The target is a DUF1232 domain-containing protein from Bacteroidales.

Target sequence: MDILSNVFGSPEQLWQYIKQYAVKAGRETTRTVLELYYVVKAPTTPVVDKVIIIGALAYQLLPKDLLSRNKFGILGLADNVATLAIAYNRVKHRVTPEIRTQVEDILNQWFTLIP

Starting minibinder: QQEEEEESEEEEEELRAFEFILSIIKKVLKFFKSFHKKMTKNGDEDEEDIEIIAEIIANFEKLLSALEDQISELERELKSQ

A model of the two together, with the target as the first chain:
Amino acid sequence: MDILSNVFGSPEQLWQYIKQYAVKAGRETTRTVLELYYVVKAPTTPVVDKVIIIGALAYQLLPKDLLSRNKFGILGLADNVATLAIAYNRVKHRVTPEIRTQVEDILNQWFTLIP
Amino acid sequence: QQEEEEESEEEEEELRAFEFILSIIKKVLKFFKSFHKKMTKNGDEDEEDIEIIAEIIANFEKLLSALEDQISELERELKSQ
Repeated sequence: MDILSNVFGSPEQLWQYIKQYAVKAGRETTRTVLELYYVVKAPTTPVVDKVIIIGALAYQLLPKDLLSRNKFGILGLADNVATLAIAYNRVKHRVTPEIRTQVEDILNQWFTLIP
Repeated sequence: QQEEEEESEEEEEELRAFEFILSIIKKVLKFFKSFHKKMTKNGDEDEEDIEIIAEIIANFEKLLSALEDQISELERELKSQ
């Protein structure tokens, strides 16, 4: 049983969370999330890195707009940026040209009208 | 009266969504705390990695507490209806 199944139930469930998230996140944040998604799926990614990525994704993908930043008082900008940035910085060398191409295709589908 | 029914239905859906999110947060915390404990027992793990996992755990504990407060608020509001 892989780490994704333990946290998200399945890779397919994680994908749906990412797709719903993209509407509010903007293109560049969504790019980072998608790149991490593909890195965590890669069998060559070390287990510790996968766990860190999954934690960052789970935190970033929670529908925090439902939870209002003001009501919580704890969801400052630093928590969001630091968590995702830590994960990305650890594994950005694992973002292959193939992953970049796949992610760019998805971003074009989700963020821009077809030419 | 129709507006009141729609508001109550929205609140009930919001409560279900928060309870679902709460269950995910609890599963994440359970897994990460177990993994963190294994890292500290091994003694060979990088201390920086251990600190990063601890920071993730702390962030989810903050979310858990805040979400539990929101669920309690919604339950009170629905109970008063």

All structures and binding outcomes here are computed predictions, not measurements.

## Trial 1

Problem: Does the binder gain or lose affinity with tyrosine in place of both Ile21 and Asp49, and leucine in place of Ile25?

Solution: It loses predicted affinity, so the starting design remains the incumbent, our best so far. Originally, Ile21 grazes target Leu62, Ile25 rests against it, and Asp49 forms a salt bridge with target Arg90. Tyrosine cannot supply that charge, but the variant has no reliable modelled placement, so the cause is uncertain.

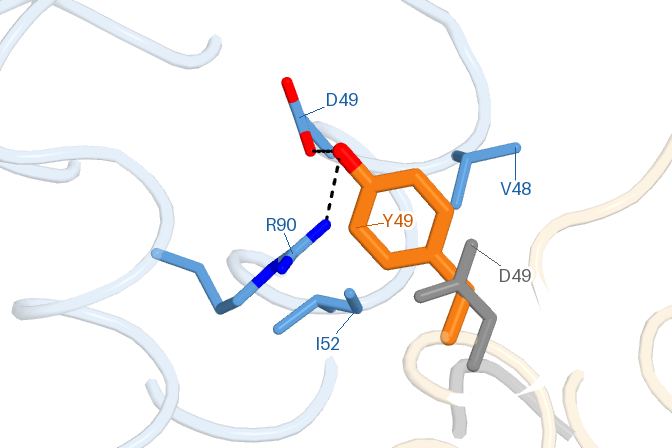
Tyrosine (orange) in place of binder Asp49 (gray), with target Val48, Ile52 and Arg90 in blue. These views use one predicted model apiece and draw its polar contacts as dashes; some don't hold up in repeat predictions, and the text doesn't count them.

## Trial 2

Problem: Are valine in place of Ile21 and leucine in place of Ile53 likely to harm binding?

Solution: Yes, they are predicted to, and the incumbent stays. Binder Ile53 lies against target Ile52. Even conservative changes alter length or branching, but this complex is too uncertain to show which matters.

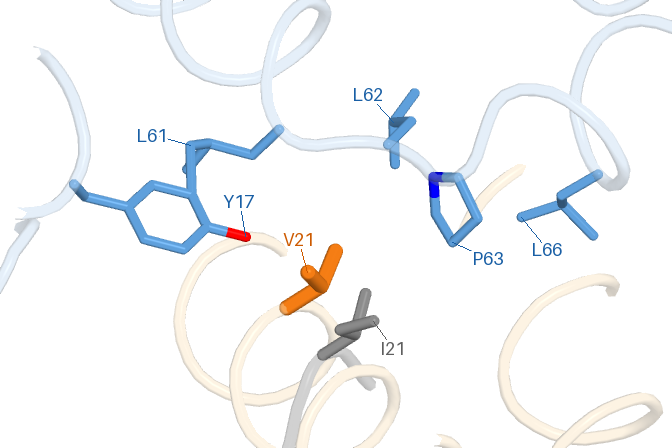
Valine in place of binder Ile21, with target Leu62, Pro63 and Leu66.

## Trial 3

Problem: Would leucine in place of Phe32 and arginine in place of Ile56 hurt the binder's grip?

Solution: Yes, predicted binding weakens, and we discard the pair. Phe32 covers target Val51 and Gly55, while Ile56 meets target Ile52. Arginine's charge may suit this nonpolar patch poorly, though no dependable structure confirms it.

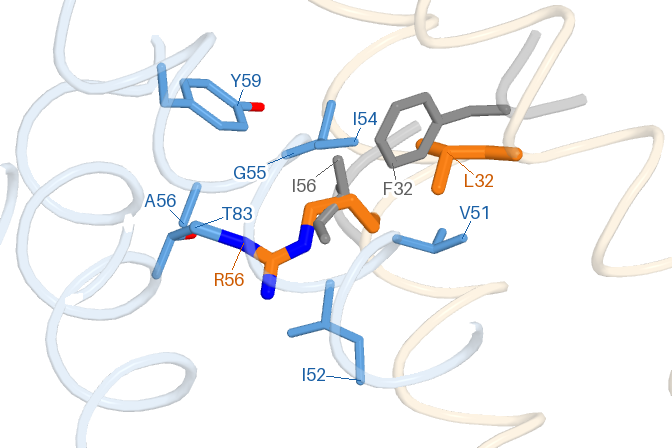
Arginine and leucine in place of binder Ile56 and Phe32, with target Val51, Ile52 and Gly55.

## Trial 4

Problem: Would glutamine in place of Phe60 and phenylalanine in place of Leu67 mature affinity?

Solution: No, computed affinity erodes, and the incumbent stands. Phe60 sits against target Gly55, Ala58 and Tyr59, whereas binder Leu67 has no stable partner. Losing Phe60's ring is a plausible cause, but the variant cannot be placed reliably.

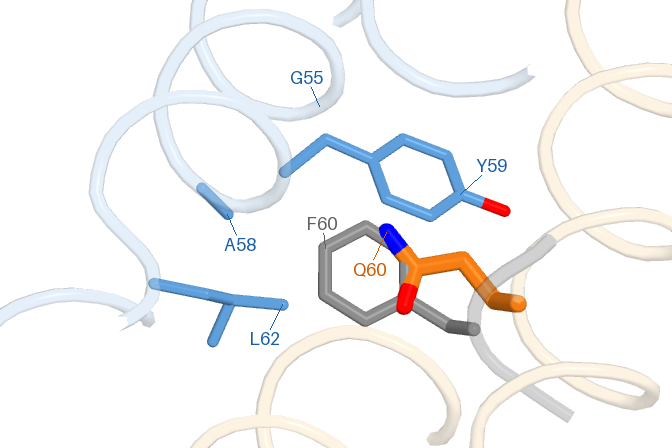
Glutamine in place of binder Phe60, with target Gly55, Ala58 and Tyr59.

## Trial 5

Problem: With leucine in place of Phe32 and lysine in place of Asn59, should the design bind worse than the incumbent?

Solution: No, it is predicted to bind far better, and both changes carry forward. On the binder's second helix, Asn59 hydrogen-bonds to target Thr83. Lysine instead lies along target Tyr59 and Thr83 and forms a salt bridge with Asp79. Leu32 keeps target Gly55 but loosens from Val51. The charge pair seems the likelier explanation, though neither change is tested alone.

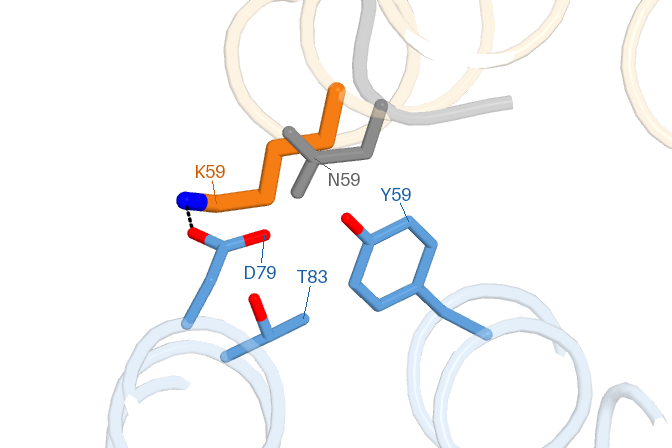
Lysine in place of binder Asn59, with target Tyr59, Asp79 and Thr83.

## Trial 6

Problem: What is your call on alanine in place of Ile21 and tyrosine in place of Glu55: keep, cut or indifferent?

Solution: Cut, as predicted binding worsens. Ile21 now spans target Leu62, Pro63, Leu66 and Leu67, while alanine only brushes Leu62. Tyr55 settles against target Ile86, apparently without compensating.

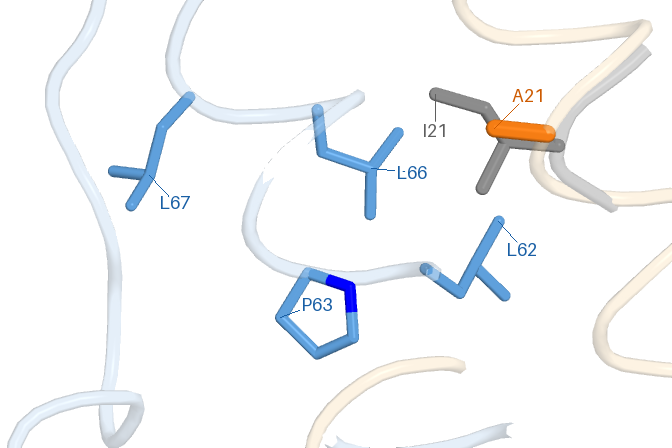
Alanine in place of binder Ile21, with target Leu62, Pro63, Leu66 and Leu67.

## Trial 7

Problem: Does affinity rise or fall with alanine in place of Ile21 and leucine in place of Phe60?

Solution: Predicted affinity falls sharply, so neither is kept. Of Ile21's partners, alanine retains only target Pro63, and Leu60 holds target Tyr59 but loses Ala58. Shrinking both hydrophobic side chains probably costs more than new contacts elsewhere repay.

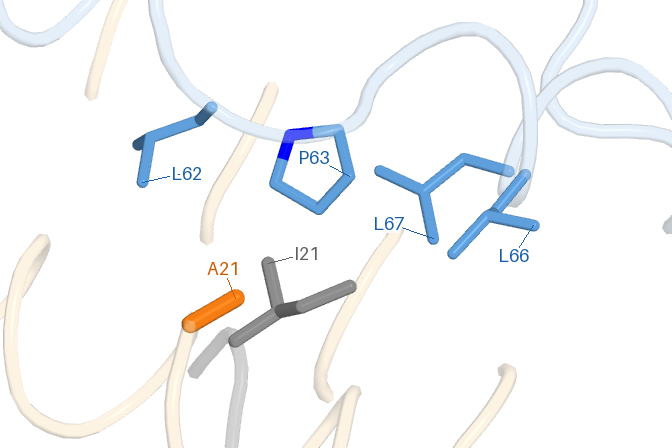
Alanine in place of binder Ile21, shown with target Leu62, Pro63, Leu66 and Leu67.

## Trial 8

Problem: Is harm likely from arginine in place of Lys27, threonine in place of Val28 and tyrosine in place of Glu55?

Solution: No, a benefit is predicted, and this becomes the incumbent. Arg27 keeps target Val7, adds a hydrogen bond to its backbone and reaches Asn6. Thr28 preserves contact with target Ala58, and Tyr55 again meets Ile86. Credit cannot be divided, but tyrosine's presence here suggests alanine was the liability in trial 6.

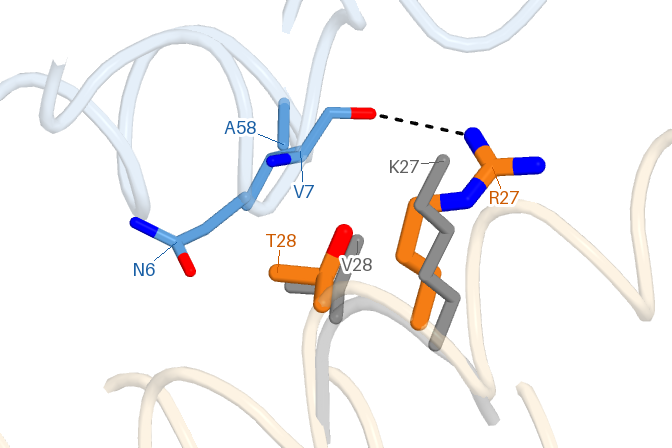
Arginine and threonine in place of binder Lys27 and Val28, with target Asn6, Val7 and Ala58.

## Trial 9

Problem: Would the grip suffer with leucine in place of both Phe31 and Phe35, arginine in place of Leu67 and threonine in place of Glu77?

Solution: No, modelled binding holds about steady, and the incumbent stays. Both leucines retain target Val51 but cover less than the rings. Arg67 reaches target Ile74, and Thr77 has no lasting contact. New packing by binder Ile21 and Ile24 against target Tyr17 may offset the losses.

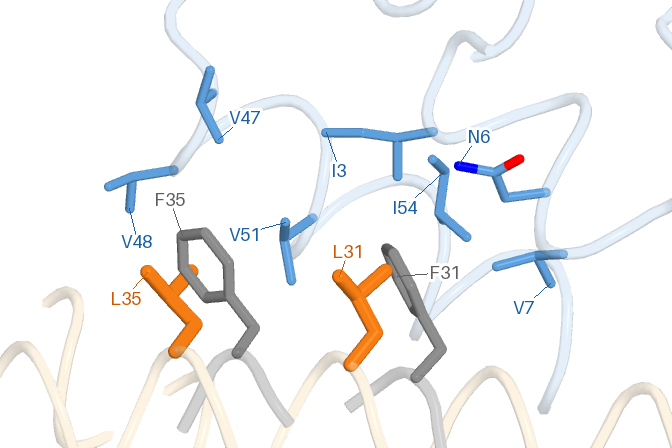
Leucines in place of binder Phe31 and Phe35, with target Ile3, Val48 and Val51.

## Trial 10

Problem: Do methionine in place of Glu14 and glutamine in place of Phe35 count as affinity-maturing?

Solution: Yes, predicted affinity improves, and we adopt both. Position 14 only skims target Arg69 either way. Gln35 keeps target Val51 but gives up Val47 and Val48, which binder Met39 takes over. That handover may cushion the loss, but does not clearly explain a gain.

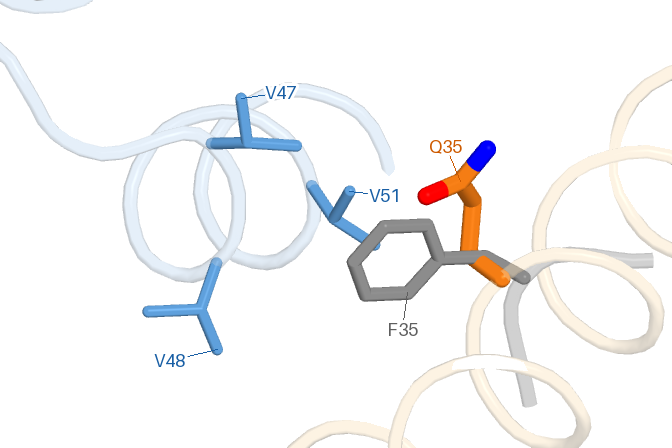
Glutamine in place of binder Phe35, with target Val47, Val48 and Val51.

## Trial 11

Problem: Should we expect worse binding with leucine in place of Ile24, proline in place of Asp49 and phenylalanine in place of Ile56?

Solution: No, the prediction is about the same, and the incumbent remains. Leu24 still meets target Leu62. Phe56 extends beyond target Gly55 to Ile52, Ala56 and Thr83, while proline forfeits the salt bridge to target Arg90. These effects may cancel.

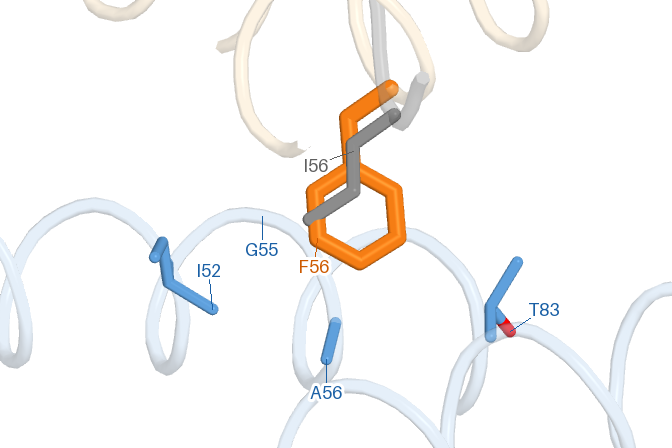
Phenylalanine in place of binder Ile56, with target Ile52, Gly55, Ala56 and Thr83.

## Trial 12

Problem: Keep, cut or indifferent: arginine in place of Ala17, leucine in place of both Phe18 and Phe31, and threonine in place of Leu67?

Solution: Keep all four, as predicted binding improves. Arg17 touches target Leu66 just as alanine does, Leu18 and Thr67 merely graze target Leu67, and Leu31 holds target Ile3, Val51 and Ile54 while releasing Asn6 and Val7. Meanwhile, binder Phe20, Ile21 and Ile24 gain packing against target Tyr17, Leu62 and Val7, respectively. The benefit may therefore be indirect, through resettling of the first helix.

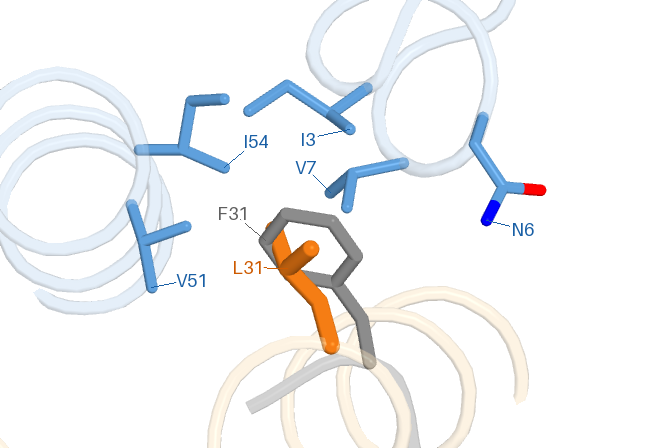
Leucine in place of binder Phe31, with target Ile3, Asn6, Val7, Val51 and Ile54.

## Trial 13

Problem: Is affinity gained or lost with tyrosine in place of Leu32, serine in place of Asp46, leucine in place of Lys59 and proline in place of Ala66?

Solution: A loss is predicted, so none is kept. Tyr32 adds hydrogen bonds to the target backbone at Val51, Ile52 and Gly55. However, Ser46 and Leu59 surrender salt bridges to target Arg90 and Asp79, and proline may strain the second helix. Together, those costs probably dominate.

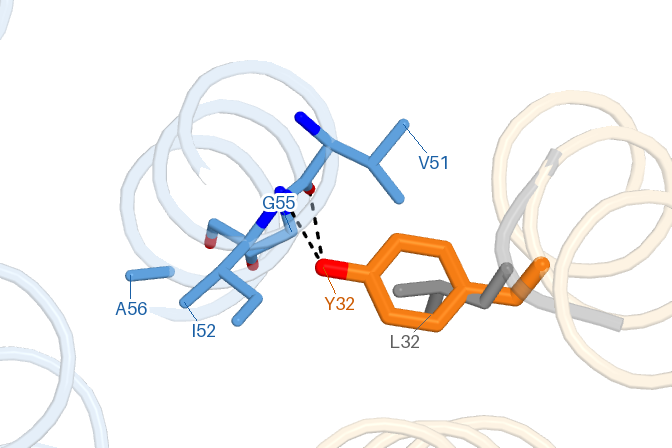
Tyrosine in place of binder Leu32, with target Val51, Ile52 and Gly55.

## Trial 14

Problem: Are serine in place of Ile21, arginine in place of Lys59, lysine in place of Phe60 and leucine in place of Gln70 likely to be harmful?

Solution: Yes, predicted binding is far worse, and the incumbent stands. Arg59 preserves the bridge to target Asp79, but Ser21 loses target Leu62, Lys60 loses target Ala58, and Leu70 drops glutamine's hydrogen bonds. Polar groups probably suit the hydrophobic sites at 21 and 60 poorly, even though lysine hydrogen-bonds to the backbone of target Gly55.

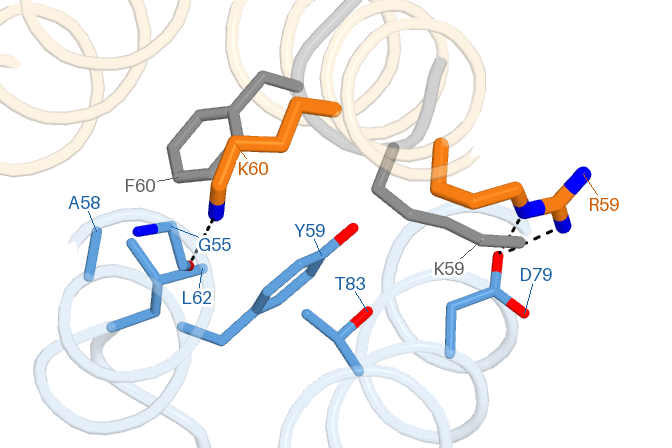
Lysine and arginine in place of binder Phe60 and Lys59, with target Gly55, Ala58, Tyr59 and Asp79.

## Trial 15

Problem: Would valine in place of Leu18, leucine in place of Arg27, arginine in place of Tyr55 and tyrosine in place of Gln70 loosen the grip?

Solution: Yes, modelled binding weakens, and we drop the set. Positions 18 and 27 keep their contacts. Arg55 loses tyrosine's hydrogen bond to target Asp79 and its packing against Thr83 and Ile86. Tyr70 lacks glutamine's bonds to the backbone of target Leu66 and Ser68. Either loss could contribute.

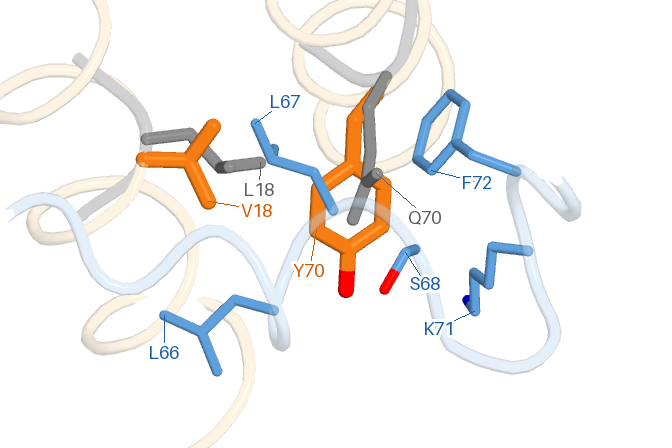
Tyrosine and valine in place of binder Gln70 and Leu18, with target Leu66, Leu67 and Ser68.

## Trial 16

Problem: Should a design with valine in place of both Ile24 and Ala66 bind worse than the incumbent?

Solution: No, predicted binding is about the same, and the incumbent stays. Val24 keeps target Leu62 but loses Val7, while Val66 adds target Leu67 to Lys71 and Phe72, perhaps an even trade.

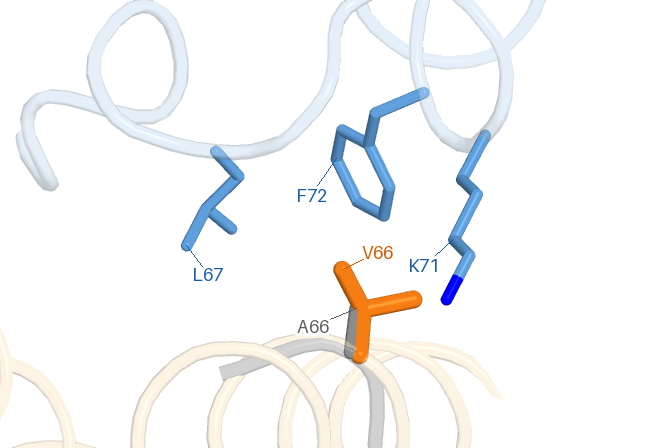
Valine in place of binder Ala66, with target Leu67, Lys71 and Phe72.

## What the target wants

The best design comes from trial 12. Its interface is confidently modelled, and it is predicted to bind far better than the start.

Final sequence: QQEEEEESEEEEEMLRRLEFILSIIKRTLKLLKSQHKKMTKNGDEDEEDIEIIAYIIAKFEKLLSATEDQISELERELKSQ

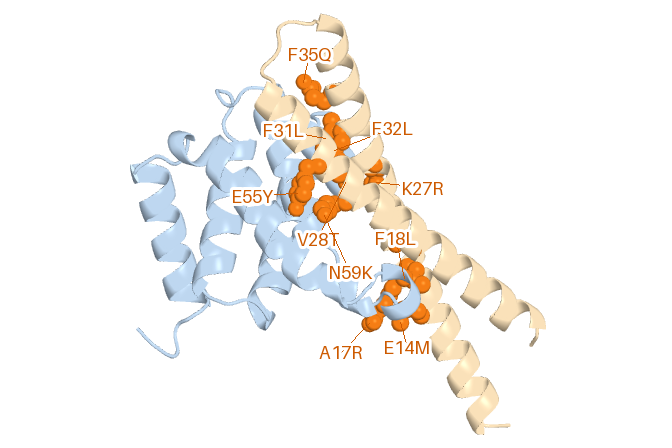
The final complex, with the target pale blue, the binder pale orange and side chains that differ from the start as orange spheres.

Since changes always come in groups, preferences at single positions are inferences. The predictions favor a hydrophobic center, with binder Ile21 against target Leu62 and Pro63, and binder Phe60 against target Gly55, Ala58 and Tyr59.

Around it, they favor matched polar partners: a positive Lys59 and a hydrogen-bonding Tyr55 for target Asp79, aspartates at binder 46 and 49 for target Arg90, and Gln70 for the target backbone at Leu66 and Ser68. Binder positions 31, 32 and 35 need no aromatic ring, as leucine, leucine and glutamine serve.

The predictions argue against shrinking binder positions 21 or 60, making them polar, or giving up several salt bridges or hydrogen bonds at once.